The target is a thioredoxin from an unclassified Bacteroidota bacterium, one of a family of small proteins that catalyse thiol–disulfide exchange.

Target sequence: MFIDQIFDYKANPQKWVYKGDKPAIIDFYATWCGPCKRVAPIMEELAAEYDGQINIYKVDTDKEKELAGQVFGIRSIPSILFIPVDGQPTMYTGAYPKERYVELIKENLLKK

Starting minibinder, 73 residues: SLPSRRLVRRVFREFIREFMRRYGDKFGNLTDDILEKAFDLAYRIARRNGFTEEQADAYAYQRVLRLRELAAQ

Backbone model:
């Protein structure tokens, strides 16, 4: 799924090549992470509000160890990756209020 | 900017002592509930020893990942 829809890191080990046609957000989390549980409902709200404009994905870092640890170097959670259609993705760590994520969407993913 | 090695060792010893005191008999079966408590415990111990929120979160994450590795041996 990740390789097919987002980024084939096995085919492109040294270069970011985004495969999607819409901006995306990836919520890197774990089931035992309290702050992650606070962010999850915010991401659900944003997925509904930006339906059709932005794709929001979740990655369980405990189950996707290579992707989280080796490919993205996740060292803390939650870590939220903002992927523009064109350009480099940007990672933000920690649990933020919803309003901050809306600002980040506008700044990183939308051209307004 | 990481905390000093002396501070990290103290926080680690405190975490291990408290984890084993509270959940040592559960070490053979670390459920998600126990792992969540371990995460929170590691975070709180780091914070009261001067770690920033970001540092404490990173520390707690690594502590729980390490517990999972040790329990699997």
């Amino acid at each position: 799924m990740f390789i097919d829809q987002i980024f084939d890191y096995k085919a492109n080990p040294q270069k970011w090549v985004y495969k999607g046609d819409k901006p995306a957000i990836i919520d890197f989390y774990a089931t035992w992470c309290g702050p992650c549980k606070r962010v999850a409902p915010i991401m659900e709200e944003l997925a509904a509000e930006y339906d059709g404009q932005i794709n929001i994905y979740k990655v369980d870092t405990d189950k996707e160890k290579e992707l989280a640890g080796q490919v993205f170097g996740i060292r803390s959670i939650p870590s939220i990756l903002f992927i523009p259609v064109d350009g480099q993705p940007t990672m933000y760590t920690g649990a933020y209020p919803k309003e901050r994520y809306v600002e980040l969407i506008k700044e990183n993913l939308l051209k307004k | 900017s990481l905390p000093s090695r002396r501070l990290v060792r103290r926080v680690f010893r405190e975490f291990i002592r408290e984890f084993m005191r509270r959940y040592g008999d559960k070490f053979g079966n670390l459920t998600d509930d126990i792992l969540e408590k371990a995460f929170d415990l590691a975070y709180r111990i780091a914070r009261r020893n001067g770690f920033t929120e970001e540092q404490a979160d990173a520390y707690a994450y690594q502590r729980v990942l390490r517990l999972r590795e040790l329990a699997a041996q």

The site surrounds the target's Trp32, beside Cys33, Gly34, Pro35 and Lys37, and includes loops bearing Thr61, Asp62 and Ile74 to Ile77. The binder meets it with its second and third helices. The structures and binding outcomes here all come from computation, not experiment. Each variant is built on the best design so far, the reference, and compared with it.

## Positions 35, 36 and 68

What does L35A+E36Q+R68H do to the starting design? It comes out far behind in the prediction. In the reference, the binder's Leu35 and Glu36 rest against the target's Trp32, while Glu36 and Arg68 form salt bridges to the target's Lys37 and Asp62, respectively. The variant cannot be placed reliably. Lost hydrophobic bulk and lost charges could both matter, but their effects cannot be separated.

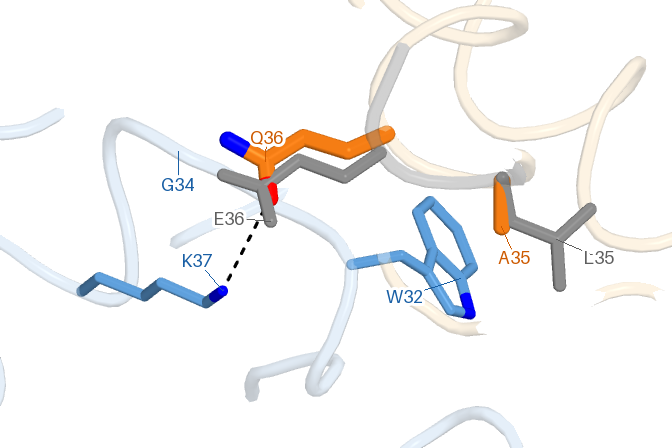
E36Q and L35A beside the target's Trp32, Gly34 and Lys37, with old side chains gray, new ones orange and target residues blue. Only one of the repeated predictions is pictured each time, with dashes for its possible hydrogen bonds; the description keeps to bonds found in a majority of the models.

## Position 35

How does L35I, which exchanges one isomer for another, fare? It gives a far poorer predicted binder, with no dependable bound arrangement. Leu35, on the binder's second helix, lies against the target's Trp32. Isoleucine is similarly hydrophobic but branches nearer the backbone, which suggests that shape matters here.

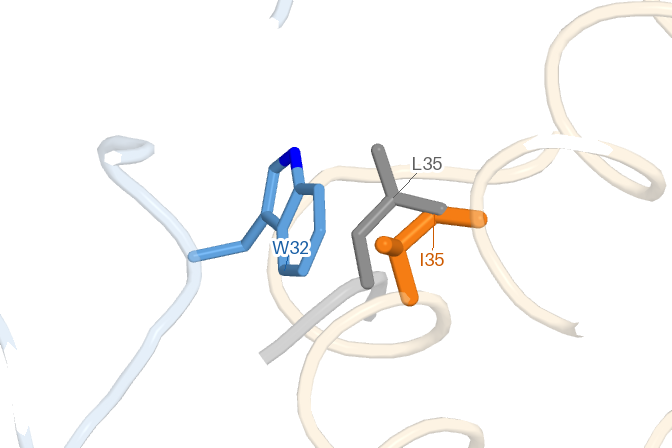
L35I beside the target's Trp32.

## Position 36

What happens when E36Y trades a charge for a ring? The prediction is about level, and the reference stays. The binder's Tyr36 gives up the salt bridge to the target's Lys37 but lies against Trp32, Gly34 and Lys37. The binder's Asp57 also loses its hydrogen bond to the target's Ile77 backbone. Broader packing may offset these polar losses.

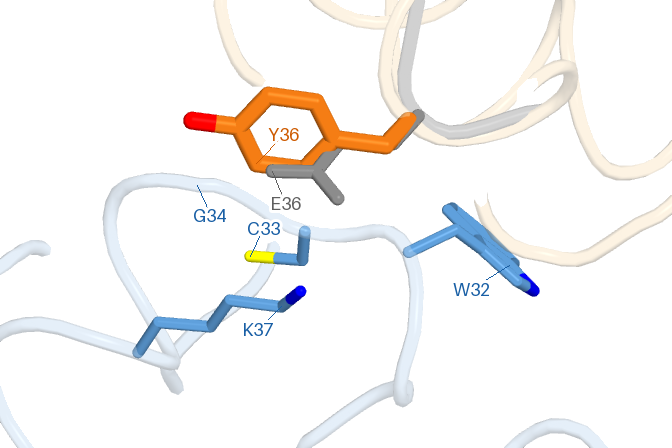
E36Y with the target's Trp32, Cys33, Gly34 and Lys37.

## Position 46

Does A46N, on the second helix, make a difference? It comes out ahead in the prediction and becomes the reference. Neither alanine nor asparagine keeps in touch with the target. Elsewhere, the binder's Gln62 gains a hydrogen bond to the target's Arg75 backbone, while Leu65 eases away from the target's Trp32. The benefit is presumably indirect, perhaps a shift in how the helices sit.

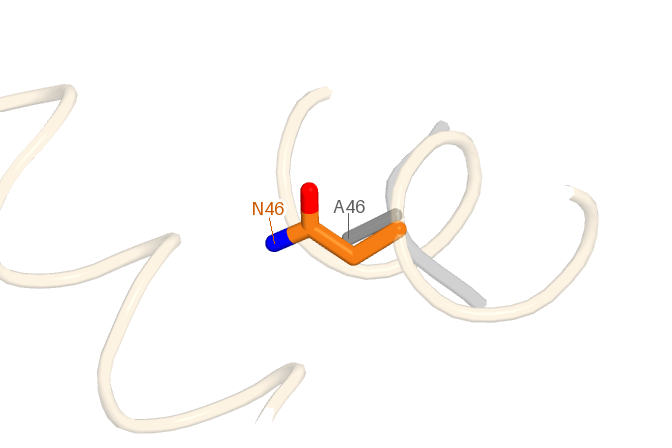
A46N, with no target residue near enough to draw.

## Position 62

What follows from Q62M on the third helix? The variant is a poorer predicted binder. The binder's Met62 leans on the target's Arg75 but cannot replace glutamine's hydrogen bond to that backbone. Although the binder's Leu65 returns to the target's Trp32, the polar bond seems worth more than the added packing.

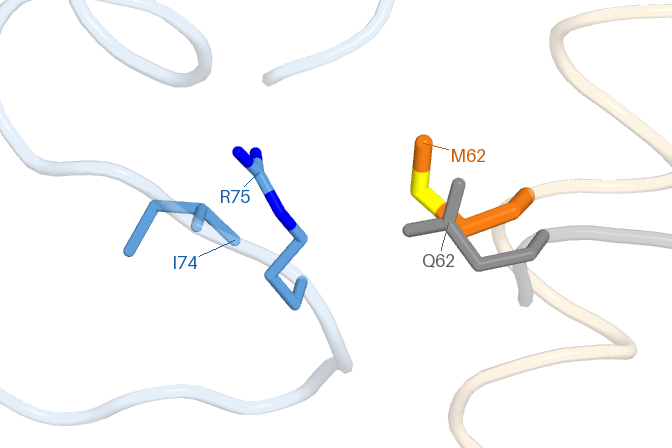
Q62M near the target's Ile74 and Arg75.

## Positions 11, 48 and 57

What about V11T+R48E+D57E, with an edit in each helix? This is a better predicted binder, and all three edits are carried forward. Binder positions 11 and 48 make no lasting target contact before or after. Asp57 grazes the target's Pro35, Ser76 and Ile77, and the longer Glu57 also brushes Gly94 and Ala95. New hydrogen bonds join the binder's Glu54 to the target's Thr93, and the binder's Ala58 backbone to the target's Ser76. No edit can be credited alone.

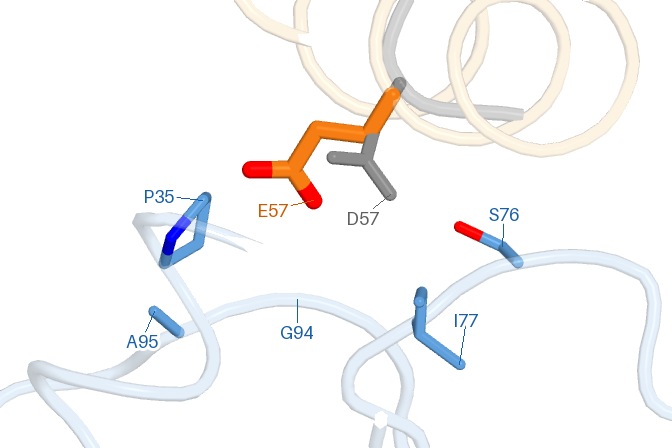
D57E among the target's Pro35, Ser76, Ile77, Gly94 and Ala95.

## Positions 39, 61 and 64

Where does F39L+Y61E+V64M land? It falls far behind in the prediction and finds no convincing position on the target. In the reference, all three binder residues touch the target's Trp32. Phe39 also covers the target's Pro35, while Tyr61 lies along Ile74 to Ile77 and hydrogen-bonds to Thr61. Putting a charge in this largely nonpolar cluster is plausibly costly, though the other edits may contribute.

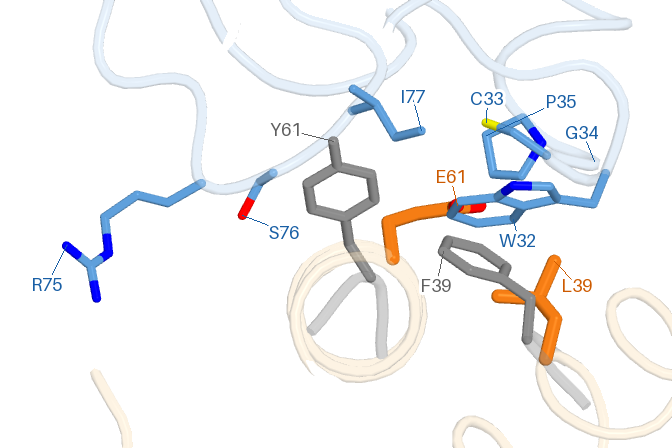
Y61E and F39L with the target's Trp32 to Pro35 and Arg75 to Ile77.

## Position 64

How does the design respond to V64R? Predicted binding is far poorer, and no trustworthy complex emerges. Val64, on the binder's third helix, sets a compact nonpolar side chain against the target's Trp32. Arginine is probably too long and too polar for that space.

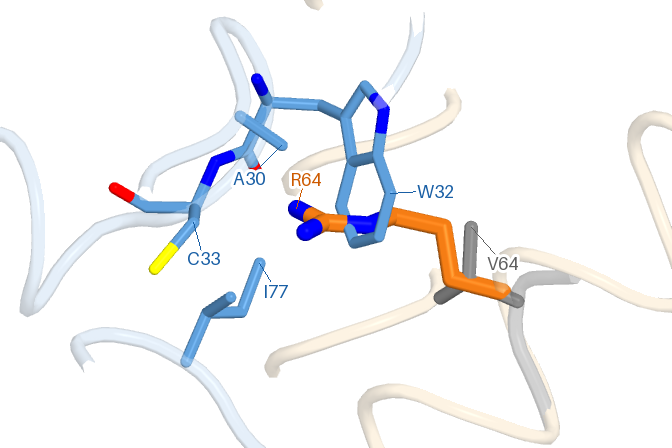
V64R laid onto the reference's pose, near the target's Ala30, Trp32, Cys33 and Ile77.

## Positions 39, 54 and 65

What comes of F39L+E54Q+L65F? The prediction puts it far behind, with its placement uncertain. In the reference, the binder's Phe39 covers the target's Trp32 and Pro35, Glu54 hydrogen-bonds to the target's Thr93, and Leu65 only skims Trp32 and Asp62. Both variants containing F39L fare badly, which casts suspicion on losing the ring without isolating that edit.

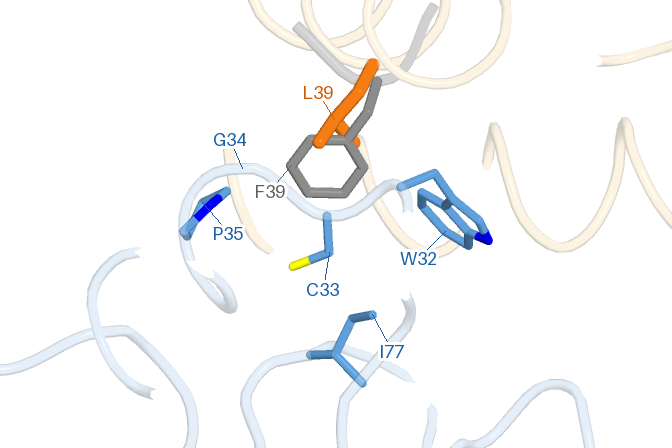
F39L beside the target's Trp32 to Pro35 and Ile77.

## Position 48

What if E48R restores the original arginine? The prediction hardly moves, and the reference keeps Glu48. Neither side chain holds a contact with the target. The earlier gain from three edits therefore probably owes more to V11T, D57E or both.

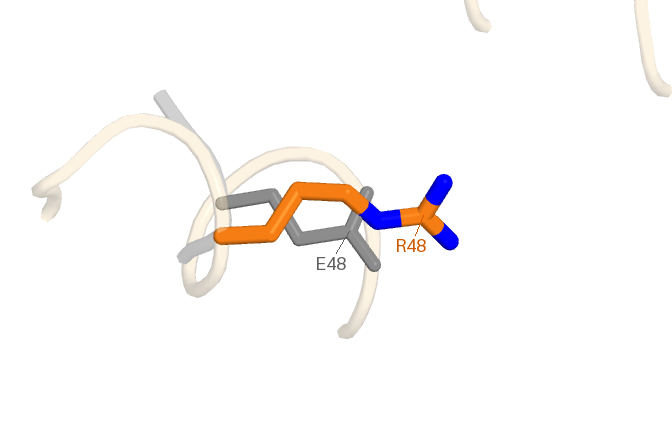
E48R, with no target residue close enough to show.

## Positions 54, 57 and 68

How does E54F+E57R+R68K, all on the third helix, compare? It is a far poorer predicted binder. The binder's Phe54 touches the target's Thr93 without glutamate's hydrogen bond. Arg57 replaces glancing contacts with a hydrogen bond to the target's Ser76, which loses its bond to the binder's Ala58 backbone. Lys68 preserves the salt bridge to the target's Asp62. These exchanges do not readily explain so large a drop, although the shift toward positive charge may contribute.

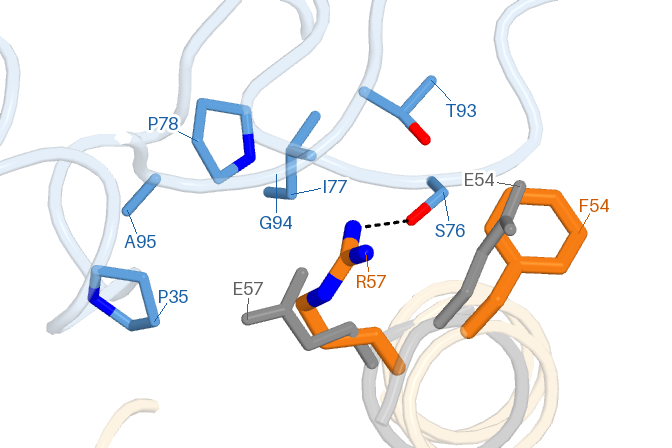
E57R and E54F near target residues including Pro35, Ser76 and Thr93.

## Position 35 again

What does a ring do here, with L35F? The variant comes out far behind in the prediction. The binder's Phe35 still meets the target's Trp32, as Leu65 and Arg68 now do too. Arg68 also leaves the like-charged Lys65 of the target, while the binder's Glu54 loses its bond to Thr93. The contacts alone do not explain the drop, but together with L35I it suggests that leucine's particular shape suits this spot.

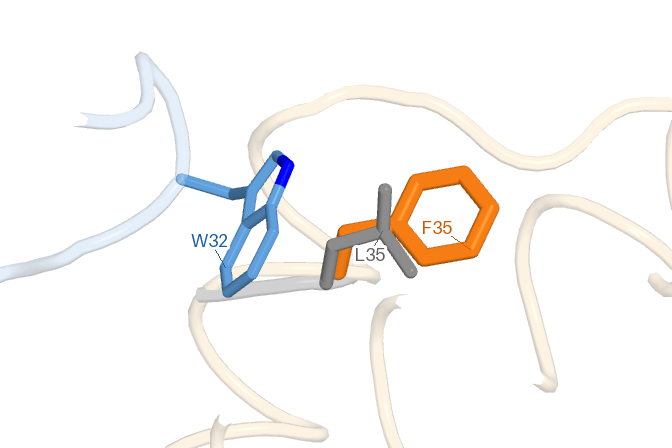
L35F against the target's Trp32.

## Position 32

Does it matter if D32N neutralises an acid on the second helix? Predicted binding is about the same, so Asp32 stays. Aspartate hydrogen-bonds to the target's Thr31. Asparagine does too, adding a bond to that residue's backbone and nestling against Thr31 and Trp32. Meanwhile, the binder's Ala58 and Tyr61 lose their hydrogen bonds to the target's Ser76 and Thr61, so gains and losses may cancel.

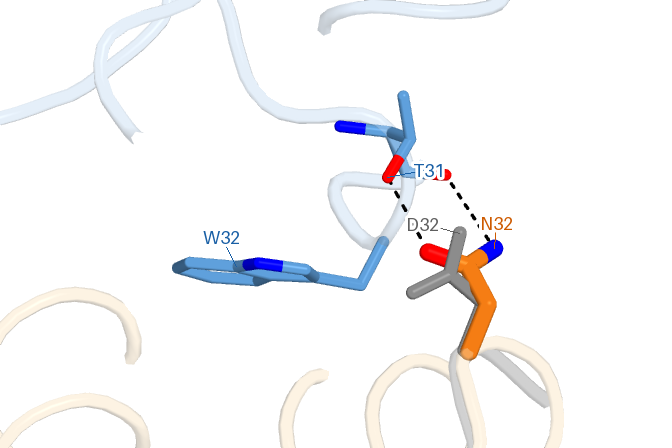
D32N beside the target's Thr31 and Trp32.

## Position 63

What is the effect of R63F on the third helix? It yields a better predicted binder, which becomes the reference. Neither side chain engages the target steadily, and the hydrogen bonds from the binder's Glu54 and Ala58 to the target's Thr93 and Ser76 disappear. Contacts do not account for the gain. Phenylalanine might instead help the binder's own helices pack.

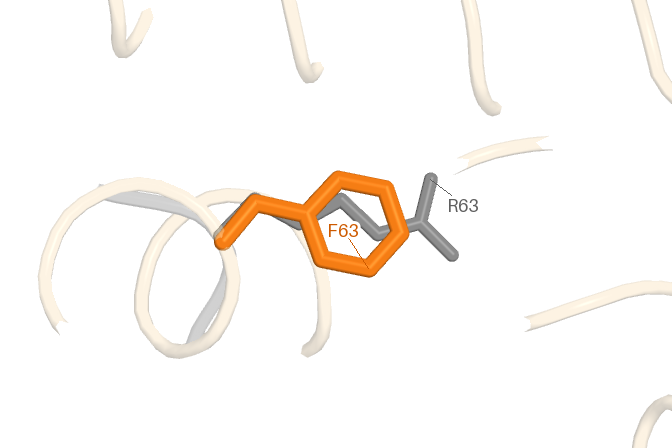
R63F, with no target residue within drawing range.

## Position 62 again

How does Q62M fare in this newer background? It again comes out behind in the prediction. As before, the binder's Met62 rests on the target's Arg75 where glutamine bonds to its backbone. The repetition strengthens the inference that this hydrogen bond is useful.

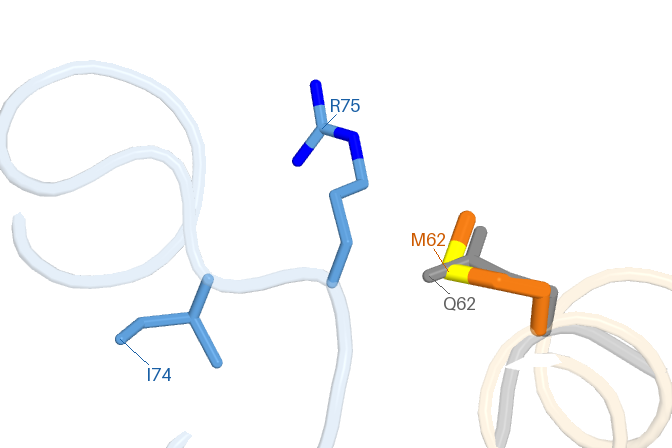
Q62M alongside the target's Ile74 and Arg75.

## Position 58

What happens when A58Y enlarges a small side chain on the third helix? The result is a poorer predicted binder, and alanine stays. The binder's Ala58 sits against the target's Ser76, and tyrosine reaches Arg75 as well. Its bulk may keep the helix from settling close to this loop.

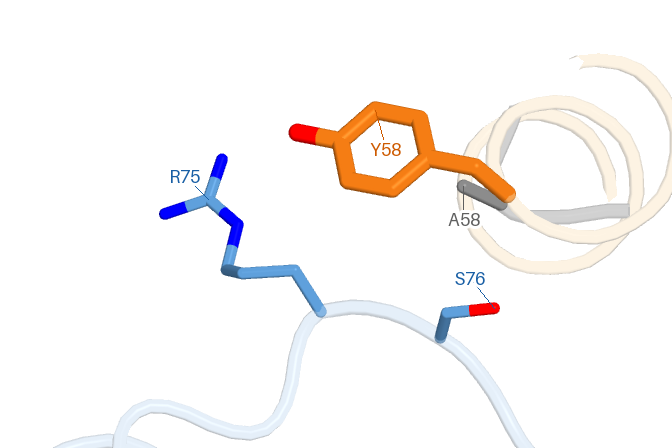
A58Y next to the target's Arg75 and Ser76.

## What the target wants

The best design carries V11T+A46N+R48E+D57E+R63F. It is a far better predicted binder than the start, with a confidently modelled interface.

Final sequence: SLPSRRLVRRTFREFIREFMRRYGDKFGNLTDDILEKAFDLAYRINRENGFTEEQAEAYAYQFVLRLRELAAQ

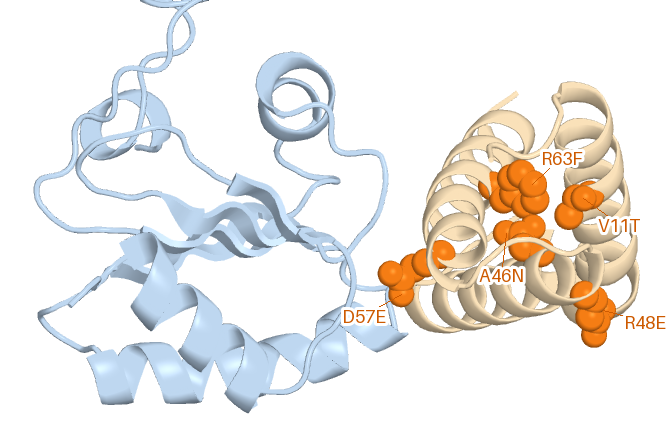
The final complex, with the target pale blue, the binder pale orange and side chains that differ from the start as orange spheres.

The predictions favor a closely fitted nonpolar surface around the target's Trp32, made by the binder's Leu35, Phe39, Tyr61 and Val64. Single edits support leucine at 35 and a compact, uncharged residue at 64. The case for aromatic rings at 39 and 61 rests on their contacts and on combined edits.

Around that core, the predictions favor glutamine at binder position 62, bonding to the target's Arg75 backbone, and a small residue at 58, against the target's Ser76. Binder position 32 accepts aspartate or asparagine, and 36 accepts glutamate or tyrosine. Arg68 keeps its salt bridge to the target's Asp62, though it is never tested alone.

The predictions argue against isoleucine or phenylalanine at 35, arginine at 64, methionine at 62 and tyrosine at 58. They favor keeping the core intact and exploring positions at or beyond the edge of the interface, where every retained edit lies.